# A nanobody against the carrier domain-containing protein of *Alkalilimnicola ehrlichii*

The target is a carrier domain-containing protein from *Alkalilimnicola ehrlichii*.

Target sequence: MYVAPRNPTEERIAALWQELLNVEKVGVYDNFFQVGGNSLIASRLLYRIHDVFEVELPLSQLFEATTVAAIAEMVEEQILREVDALSEHEAEALVD

Starting nanobody, numbered sequentially along the chain: EVQLVESGGGLVQAGGSLRLSCVASGIISKINSGAWYRQPPGNERDWVATIIYNIERYADSVKGRFTVSRDNAKNTLYLQMNSLEPEDTATYYCWDRRRKIWGQGTLVTVSS

This is the structural model for those sequences.
């Protein structure tokens, strides 16, 4: 059953899938590997996620979290970790 | 070469509002993630707010009064400051997370 992207993070990740997999629609619960994904395309997806969201996800996590919804959740969790790290100290660390 | 230029600072009465802007110059570049810091006179530079993509976080002292945002089309980071207090007096700096560079700062003075 098609479920459309529900937030800006899901929208952007779904758009990346459409582009990389050359498909017209991506539901947020579609399985990456069942809709034409493979390890090469997965690596390209992670590069694009880094380029867009400026966070890094390990490739191993993509094999566990194979949907737009799951990837978006991981992206947002990583963003929150990095924002929390920035908020605790860090003008002096940022200068260097 | 990319430079960050803050603007929008000035003198404002307590309770007032200001909107700070931070524009990246040079080769076309986006500010997808960045932060605002402030340095009160004679003190260390303190964190104010961070935005990474669409996720925002704020120091407790500014929650509910300040809003960080970005404009993808203009390569600009904003800080909307409402309900300003004299304790908000500081030089405000933007920081581009990807490039790890600071702007020059813009002075905000809040009078009682």
């Amino acid at each position: 059953m098609y479920v459309a992207p529900r937030n800006p993070t899901e929208e952007r990740i779904a758009a990346l899938w459409q582009e990389l997999l050359n498909v017209e629609k991506v539901g947020v619960y579609d399985n990456f590997f069942q809709v034409g994904g493979n390890s090469l395309i997965a690596s390209r997806l992670l590069y694009r996620i880094h380029d867009v969201f400026e966070v890094e996800l390990p490739l191993s996590q993509l094999f566990e979290a194979t949907t737009v919804a799951a990837i978006a959740e991981m992206v947002e969790e990583q963003i929150l970790r990095e924002v929390d790290a920035l908020s605790e100290h860090e003008a002096e660390a940022l200068v260097d | 070469e990319v430079q960050l230029v803050e603007s929008g600072g000035g003198l404002v009465q307590a309770g007032g509002s200001l909107r700070l802007s931070c524009v990246a110059s040079g080769i076309i570049s986006k500010i997808n993630s960045g932060a605002w810091y402030r340095q009160p006179p004679g003190n260390e530079r303190d964190w104010v707010a961070t935005i990474i993509y669409n996720i925002e976080r704020y120091a407790d002292s500014v929650k509910g009064r300040f809003t960080v945002s970005r404009d993808n089309a203009k390569n600009t980071l904003y800080l909307q400051m409402n309900s300003l207090e004299p304790e908000d007096t500081a030089t405000y700096y933007c920081w581009d997370r990807r490039r790890k560079i600071w702007g020059q700062g813009t002075l905000v003075t809040v009078s009682s």

Every structure and every binding outcome described here is computed; none has been measured.

## CDR2 and the first CDR1 contacts

Trial 1 places proline in place of Tyr53 and lysine in place of Arg57, both in CDR2 of the starting design, which is the first parent. Tyr53 packs against the target's Arg12, Val52 and Phe53, while Arg57 packs on the target's Val83 and forms a salt bridge with its Asp84. The pair is predicted to impair binding severely, so the parent stands. The model does not settle on a placement for either new residue. Lysine keeps the positive charge at 57, so a likelier source of the loss is proline, which has no aromatic ring to offer.

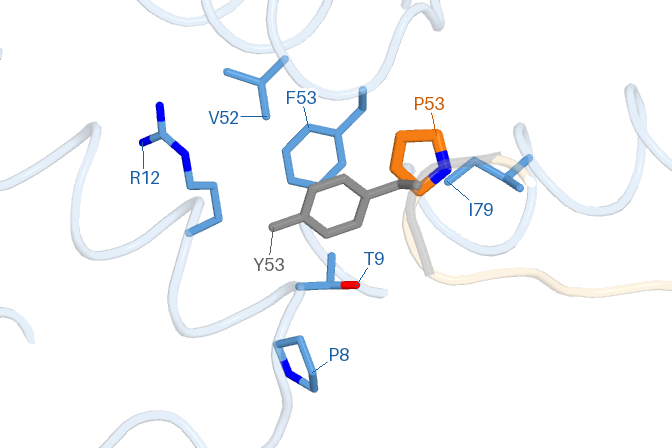
Proline in place of Tyr53, laid onto the earlier design's pose, near target residues Arg12, Val52 and Phe53 (old side chain gray, new one orange, target residues blue). In every panel, a dashed line is a polar contact in that particular model; the text counts only contacts that most of the models share.

Trial 2 returns to the same parent with alanine in place of Ser33, in CDR1, and lysine in place of Arg57. Ser33 hydrogen-bonds to the target's Glu54; Arg57 has the Val83 and Asp84 contacts already described. The predicted effect is close to nil, and the parent is kept. Ala33 has only marginal contact with Glu54, whereas Lys57 retains both the packing on Val83 and the salt bridge with Asp84. Lysine and arginine carry the same charge, which probably explains why that end of CDR2 is little altered.

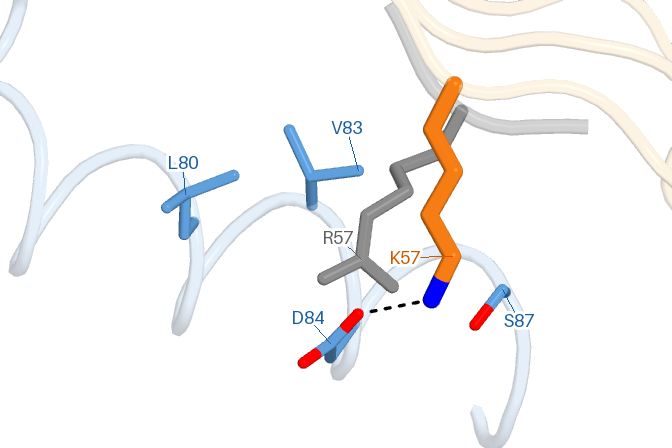
Lysine in place of Arg57, with target residues Val83, Asp84 and Ser87.

Trial 3 combines glutamine in place of Tyr53 with serine in place of Ile55. In the parent, Tyr53 lies against Arg12, Val52 and Phe53 of the target, and Ile55, also in CDR2, packs on the target's Ile79 and Leu80. This variant is expected to be a weaker binder, and it is set aside. Neither new side chain has a reliable modelled position. Both replacements put a polar group where a largely hydrophobic one had been, a plausible cause, though the two cannot be separated.

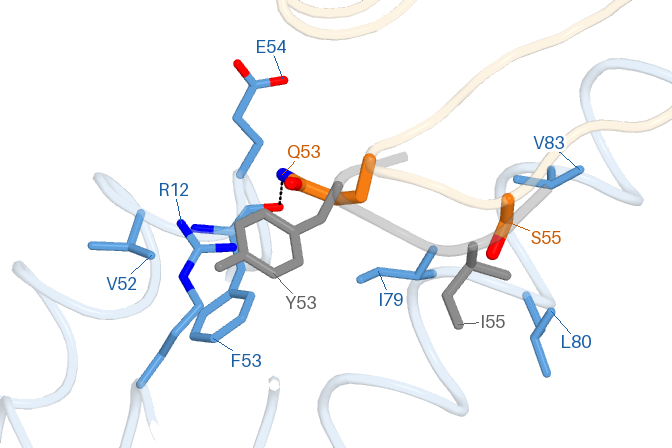
Glutamine in place of Tyr53 and serine in place of Ile55, near target residues Val52, Phe53, Ile79 and Leu80.

Trial 4 tests glycine in place of Asn32, in CDR1, and threonine in place of Arg57. The side chain of Asn32 hydrogen-bonds to the backbone of the target's Val52 and to Glu54, and also packs on Glu54. Arg57 still supplies the salt bridge with Asp84. Binding is predicted to stay about where it was, and the parent does not change. Gly32 keeps a hydrogen bond to Glu54 through its own backbone; Thr57 keeps the packing on Val83 but loses the salt bridge. The remaining contacts may be enough to compensate.

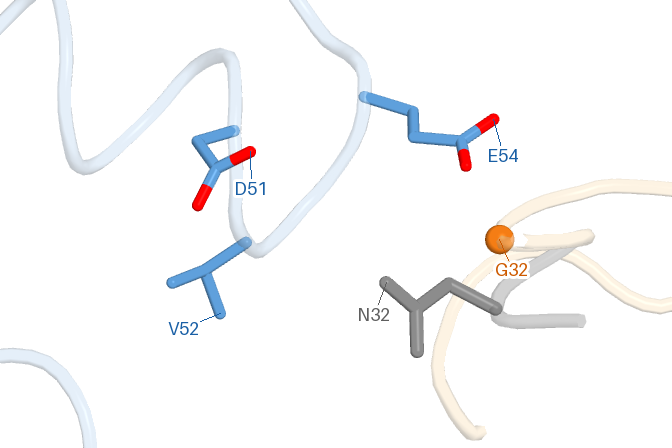
Glycine in place of Asn32, with target residues Asp51, Val52 and Glu54.

## CDR1 and the CDR3 arginines

In trial 5, histidine takes the place of Asn54 in CDR2, and histidine also takes the place of Arg98 in CDR3. Asn54 has only slight contact with the target's Pro8 and Thr9. Arg98 forms salt bridges with the target's Asp51 and Glu54 and packs on Glu54. No clear change in binding is predicted, so the parent remains. His54 now packs on Pro8, and His98 keeps the packing on Glu54 without the salt bridges. Arg97, still in place beside it, may supply enough positive charge for these acids.

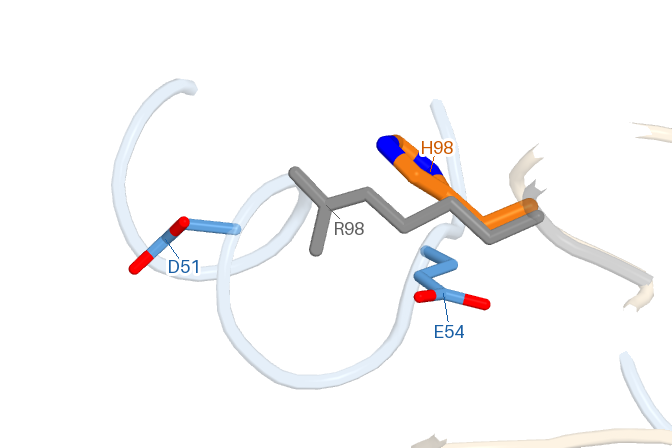
Histidine in place of Arg98, with target residues Asp51 and Glu54.

Trial 6 introduces threonine in place of Ser33 and glycine in place of Arg57. Ser33 donates its small polar side chain to the contact with Glu54, and Arg57 covers Val83 and pairs with Asp84. Here too the prediction is essentially level with the parent, which is carried on. Thr33 preserves the hydrogen bond to Glu54 and adds packing on it, while Gly57 scarcely reaches Val83. Threonine has the same hydroxyl group as serine, which probably helps to keep the CDR1 contact intact.

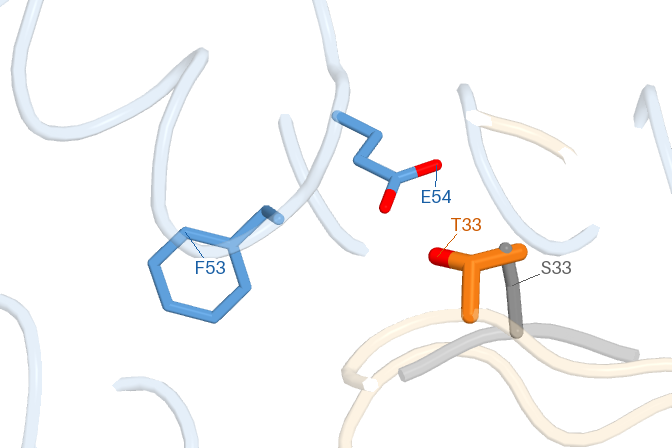
Threonine in place of Ser33, with target residues Phe53 and Glu54.

Trial 7 replaces the same serine, now with lysine in place of Ser33, alongside lysine in place of Arg97 in CDR3. Ser33 hydrogen-bonds to Glu54; Arg97 forms salt bridges with the target's Glu54 and Glu82 and hydrogen-bonds to the backbone of Glu54. The double variant is predicted to diminish binding, and the parent stays. The model gives no dependable position for either lysine. Both are positively charged and face acidic residues, so charge alone does not explain the result.

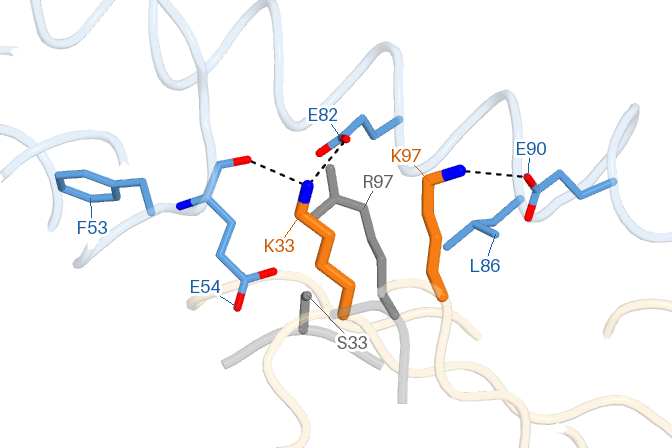
Lysine in place of Ser33 and lysine in place of Arg97, near target residues Glu54, Glu82 and Leu86.

## The CDR2 tip

Trial 8 sets threonine in place of Tyr53 and asparagine in place of Arg57. The tyrosine ring packs on Arg12, Val52 and Phe53, and the arginine pairs with Asp84. The predicted effect is strongly negative, leaving the parent unchanged. No settled placement emerges for either residue. Since threonine and glycine at 57 accompany little change in other trials, the loss of the ring at 53 is the more likely culprit.

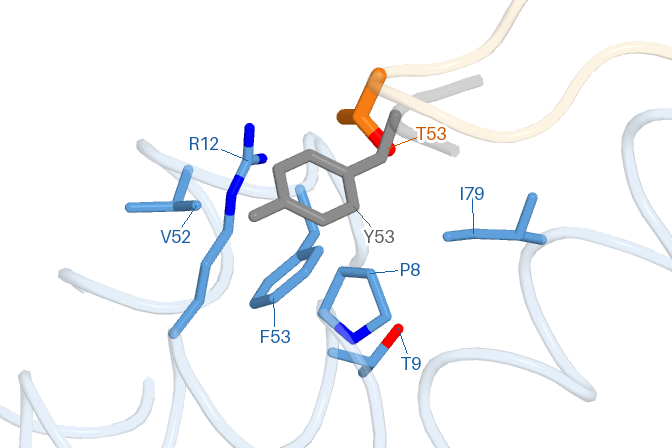
Threonine in place of Tyr53, near target residues Arg12, Val52 and Phe53.

Trial 9 places tryptophan in place of Tyr53 and phenylalanine in place of Ile55. Tyr53 has the same three packing partners as before, and Ile55 packs on Ile79 and Leu80. This combination is predicted to boost binding greatly, and it becomes the new parent. Trp53 packs on Thr9, Arg12, Val52, Phe53 and Ile79 and hydrogen-bonds to Thr9; Phe55 reaches Glu76 and Val83 as well as Ile79 and Leu80. Two larger aromatic side chains probably bury more of this hydrophobic surface, although their shares of the gain are unknown.

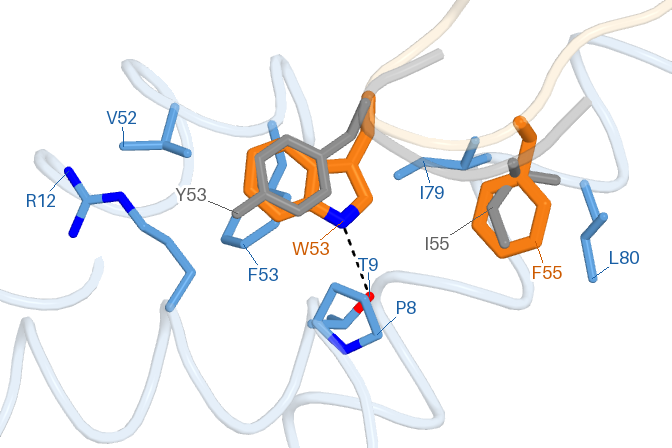
Tryptophan in place of Tyr53 and phenylalanine in place of Ile55, with target residues Thr9, Arg12, Phe53, Ile79 and Leu80.

## From the end of CDR2 to CDR3

Trial 10 builds on that parent with lysine in place of Arg57 and asparagine in place of Arg97. Arg57 packs on Val83 and pairs with Asp84, while Arg97 forms salt bridges with Glu54 and Glu82. The variant is expected to be a stronger binder and replaces the parent. Lys57 keeps both of the arginine's contacts and adds packing on, and a hydrogen bond to, the target's Ser87. Asn97 hydrogen-bonds to Glu82 and packs on the target's Leu86. Why giving up the salt bridges at 97 should help is not evident from the contacts.

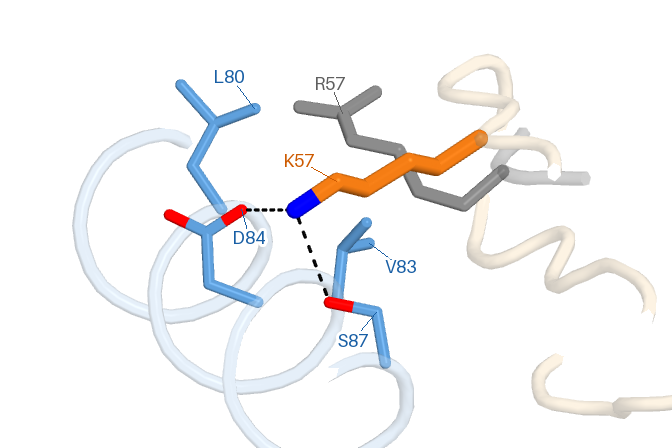
Lysine in place of Arg57, with target residues Val83, Asp84 and Ser87.

Trial 11 tries methionine in place of Ile52, in CDR2, and serine in place of Arg98. Ile52 packs on Ile79, Glu82 and Val83; Arg98 packs on Glu54 and forms a salt bridge with it. The predicted difference is negligible, so the parent is retained. Met52 exchanges Ile79 for Leu86 while still packing on Glu82 and Val83, and Ser98 hydrogen-bonds to Glu54. Methionine is hydrophobic like isoleucine, which may be why the exchange is tolerated.

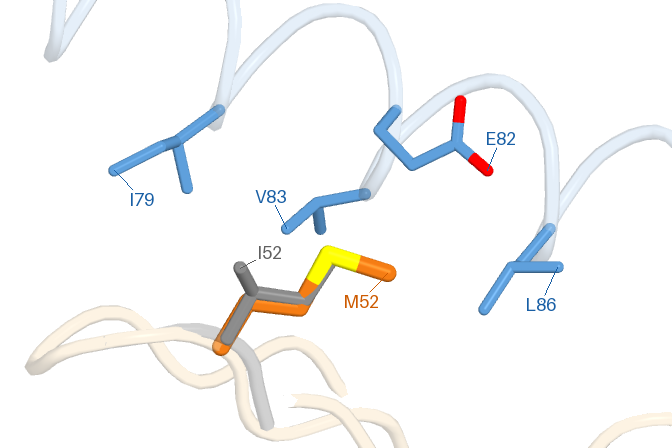
Methionine in place of Ile52, with target residues Ile79, Glu82, Val83 and Leu86.

Trial 12 puts valine in place of Ser33 and methionine in place of Thr50, in CDR2. Ser33 hydrogen-bonds to Glu54 through both its backbone and its side chain, and Thr50 packs on Val83. Binding is predicted to be heavily impaired, and the parent is kept. Val33 makes only faint contact with Glu54, Glu82 and Leu86, whereas Met50 packs on Val83, Leu86 and Ser87. Alanine at 33 also gives up the hydrogen bond with little predicted effect in trial 2, so the loss of that bond is not a sufficient explanation.

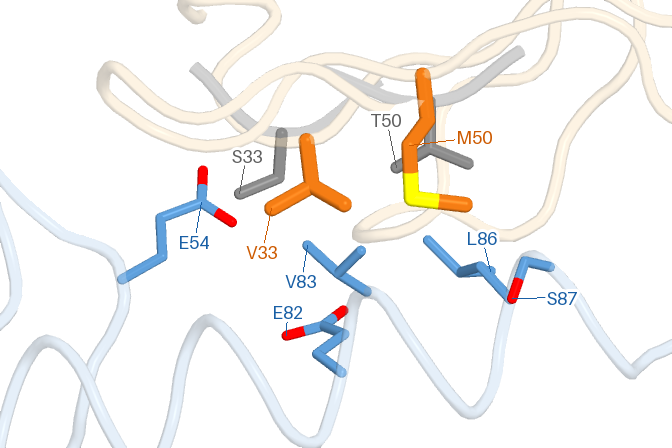
Valine in place of Ser33 and methionine in place of Thr50, with target residues Glu54, Glu82, Val83 and Leu86.

## CDR1 and CDR2 together

Trial 13 pairs lysine in place of Ser33 with tyrosine in place of Asn54. Ser33 makes its two hydrogen bonds to Glu54, and Asn54 only grazes Pro8. The pair is predicted to improve binding, and it becomes the parent. Lys33 forms a salt bridge with Glu82, packs on Glu54 and Glu82, and hydrogen-bonds to the backbone of Glu54. Tyr54 packs on Pro8 and hydrogen-bonds to Glu76. A positive charge between two acidic residues is a reasonable contributor, but the tyrosine may matter as much.

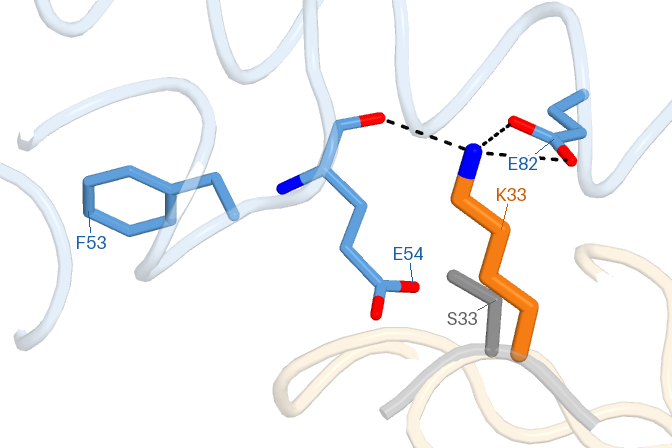
Lysine in place of Ser33, with target residues Phe53, Glu54 and Glu82.

Trial 14 makes glutamine in place of Phe55 and histidine in place of Asn97. Phe55 packs on Glu76, Ile79 and Leu80, and Asn97 hydrogen-bonds to Glu82 while packing on Leu86. The predicted effect is negative and large; the parent holds. Gln55 still packs on Ile79 and Leu80 and hydrogen-bonds to Glu76, but His97 keeps only the packing on Leu86. Polar glutamine is probably a poorer match than phenylalanine for the hydrophobic pair, though histidine may share the blame.

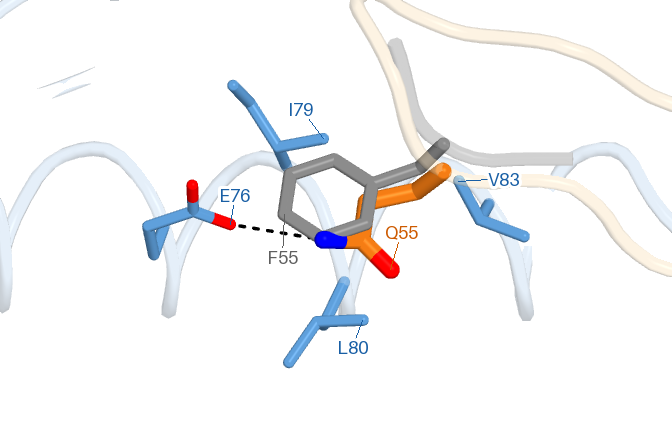
Glutamine in place of Phe55, with target residues Glu76, Ile79 and Leu80.

Trial 15 has valine in place of Ile52 and serine in place of Tyr54. Ile52 packs on Ile79, Glu82 and Val83; Tyr54 packs on Pro8 and hydrogen-bonds to Glu76. The result is a variant expected to be a weaker binder, and the parent continues. Val52 no longer packs on Glu82, and Ser54 has no lasting contact with the target. Both side chains are smaller than those they replace, which probably leaves less surface covered.

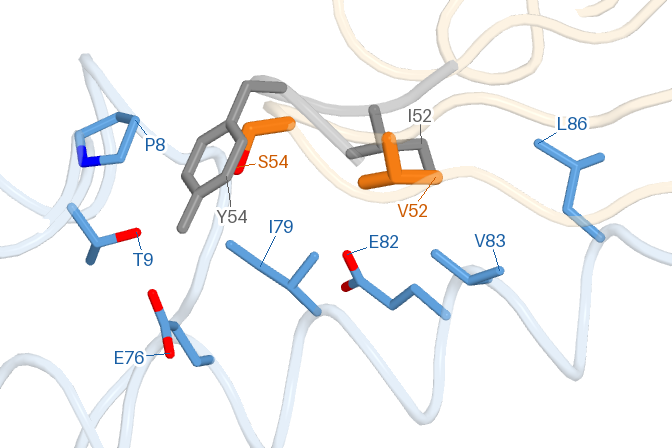
Valine in place of Ile52 and serine in place of Tyr54, with target residues Pro8, Glu76, Ile79, Glu82 and Val83.

## Lysine positions and their neighbors

Trial 16 restores arginine in place of Lys57 and adds leucine in place of Asn97. Lys57 packs on Val83 and Ser87, pairs with Asp84 and hydrogen-bonds to Ser87; Asn97 hydrogen-bonds to Glu82 and packs on Leu86. Together the replacements are predicted to impair binding, so the parent is unchanged. Arg57 loses only the hydrogen bond to Ser87, and Leu97 only the one to Glu82. Leucine's nonpolar side chain cannot make that bond, a likely part of the cost.

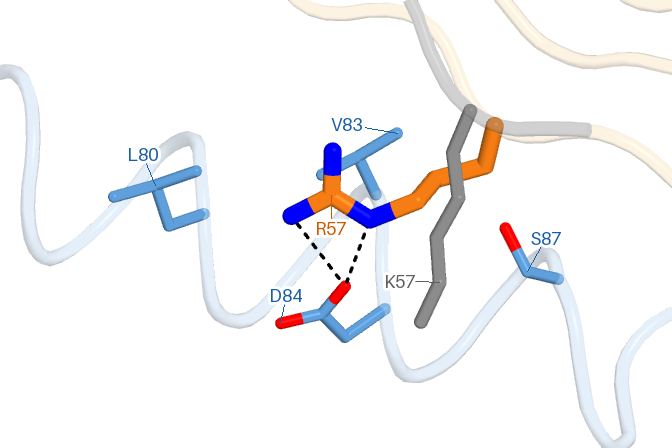
Arginine in place of Lys57, with target residues Val83, Asp84 and Ser87.

Trial 17 features asparagine in place of Lys30, in CDR1, and isoleucine in place of Tyr54. The side chain of Lys30 hydrogen-bonds to the backbone of Val52, while Tyr54 contacts Pro8 and Glu76. This change, too, is predicted to diminish binding, and the parent is retained. Asn30 has no steady contact with the target; Ile54 packs on Pro8 without bonding to Glu76. The loss of two polar contacts is a plausible reason, with no way to apportion it.

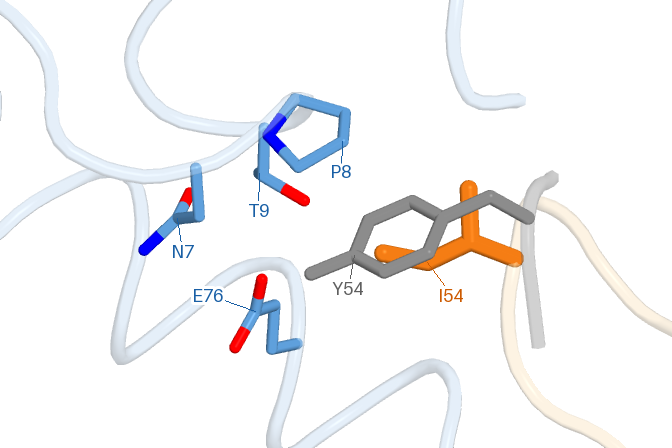
Isoleucine in place of Tyr54, with target residues Pro8, Thr9 and Glu76.

## The complete interface

The best design overall is the one from trial 13. It differs from the start by Lys33, Trp53, Tyr54, Phe55, Lys57 and Asn97, and is predicted to be a much stronger binder than the starting nanobody.

Final sequence: EVQLVESGGGLVQAGGSLRLSCVASGIISKINKGAWYRQPPGNERDWVATIIWYFEKYADSVKGRFTVSRDNAKNTLYLQMNSLEPEDTATYYCWDNRRKIWGQGTLVTVSS

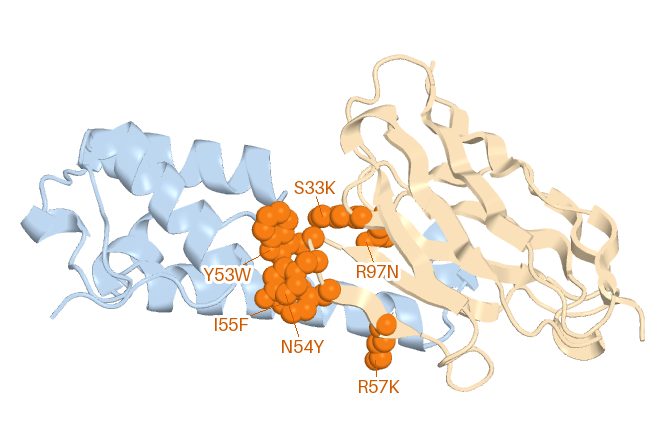
The whole final complex, with the target in pale blue, the binder in pale orange and the side chains that differ from the start as orange spheres.

## What this target wants from a binder

The predictions favor a broad hydrophobic contact from CDR2, framed by polar and charged residues. Position 53 calls for a large aromatic side chain: tryptophan appears in the most improved variant, while proline, glutamine and threonine all appear in weakened ones. Position 55 favors phenylalanine against Ile79 and Leu80; serine and glutamine there accompany losses. Tyrosine suits position 54, where it meets Pro8 and Glu76, and both serine and isoleucine fare worse in its place. Because each of these replacements came with another, the attributions remain provisional.

Around the target's acidic residues, the predictions favor selected polar contacts over simply adding positive charge. Lysine at 33 accompanies a gain when asparagine occupies 97, but a loss when lysine does. At 97, asparagine is favored over the lysine, histidine and leucine variants tried. Lysine at 57 fits beside Asp84 and Ser87, although threonine and glycine are tolerated there in the starting design. Position 98 seems forgiving, since histidine and serine change little.

A hydrophobic residue belongs at 52, where methionine is tolerated and valine accompanies a loss. Lys30 is best left in place, as is Thr50, given the large loss when methionine arrives there together with valine at 33. The main things to avoid are small or polar substitutes for the CDR2 aromatics and a nonpolar residue at 97.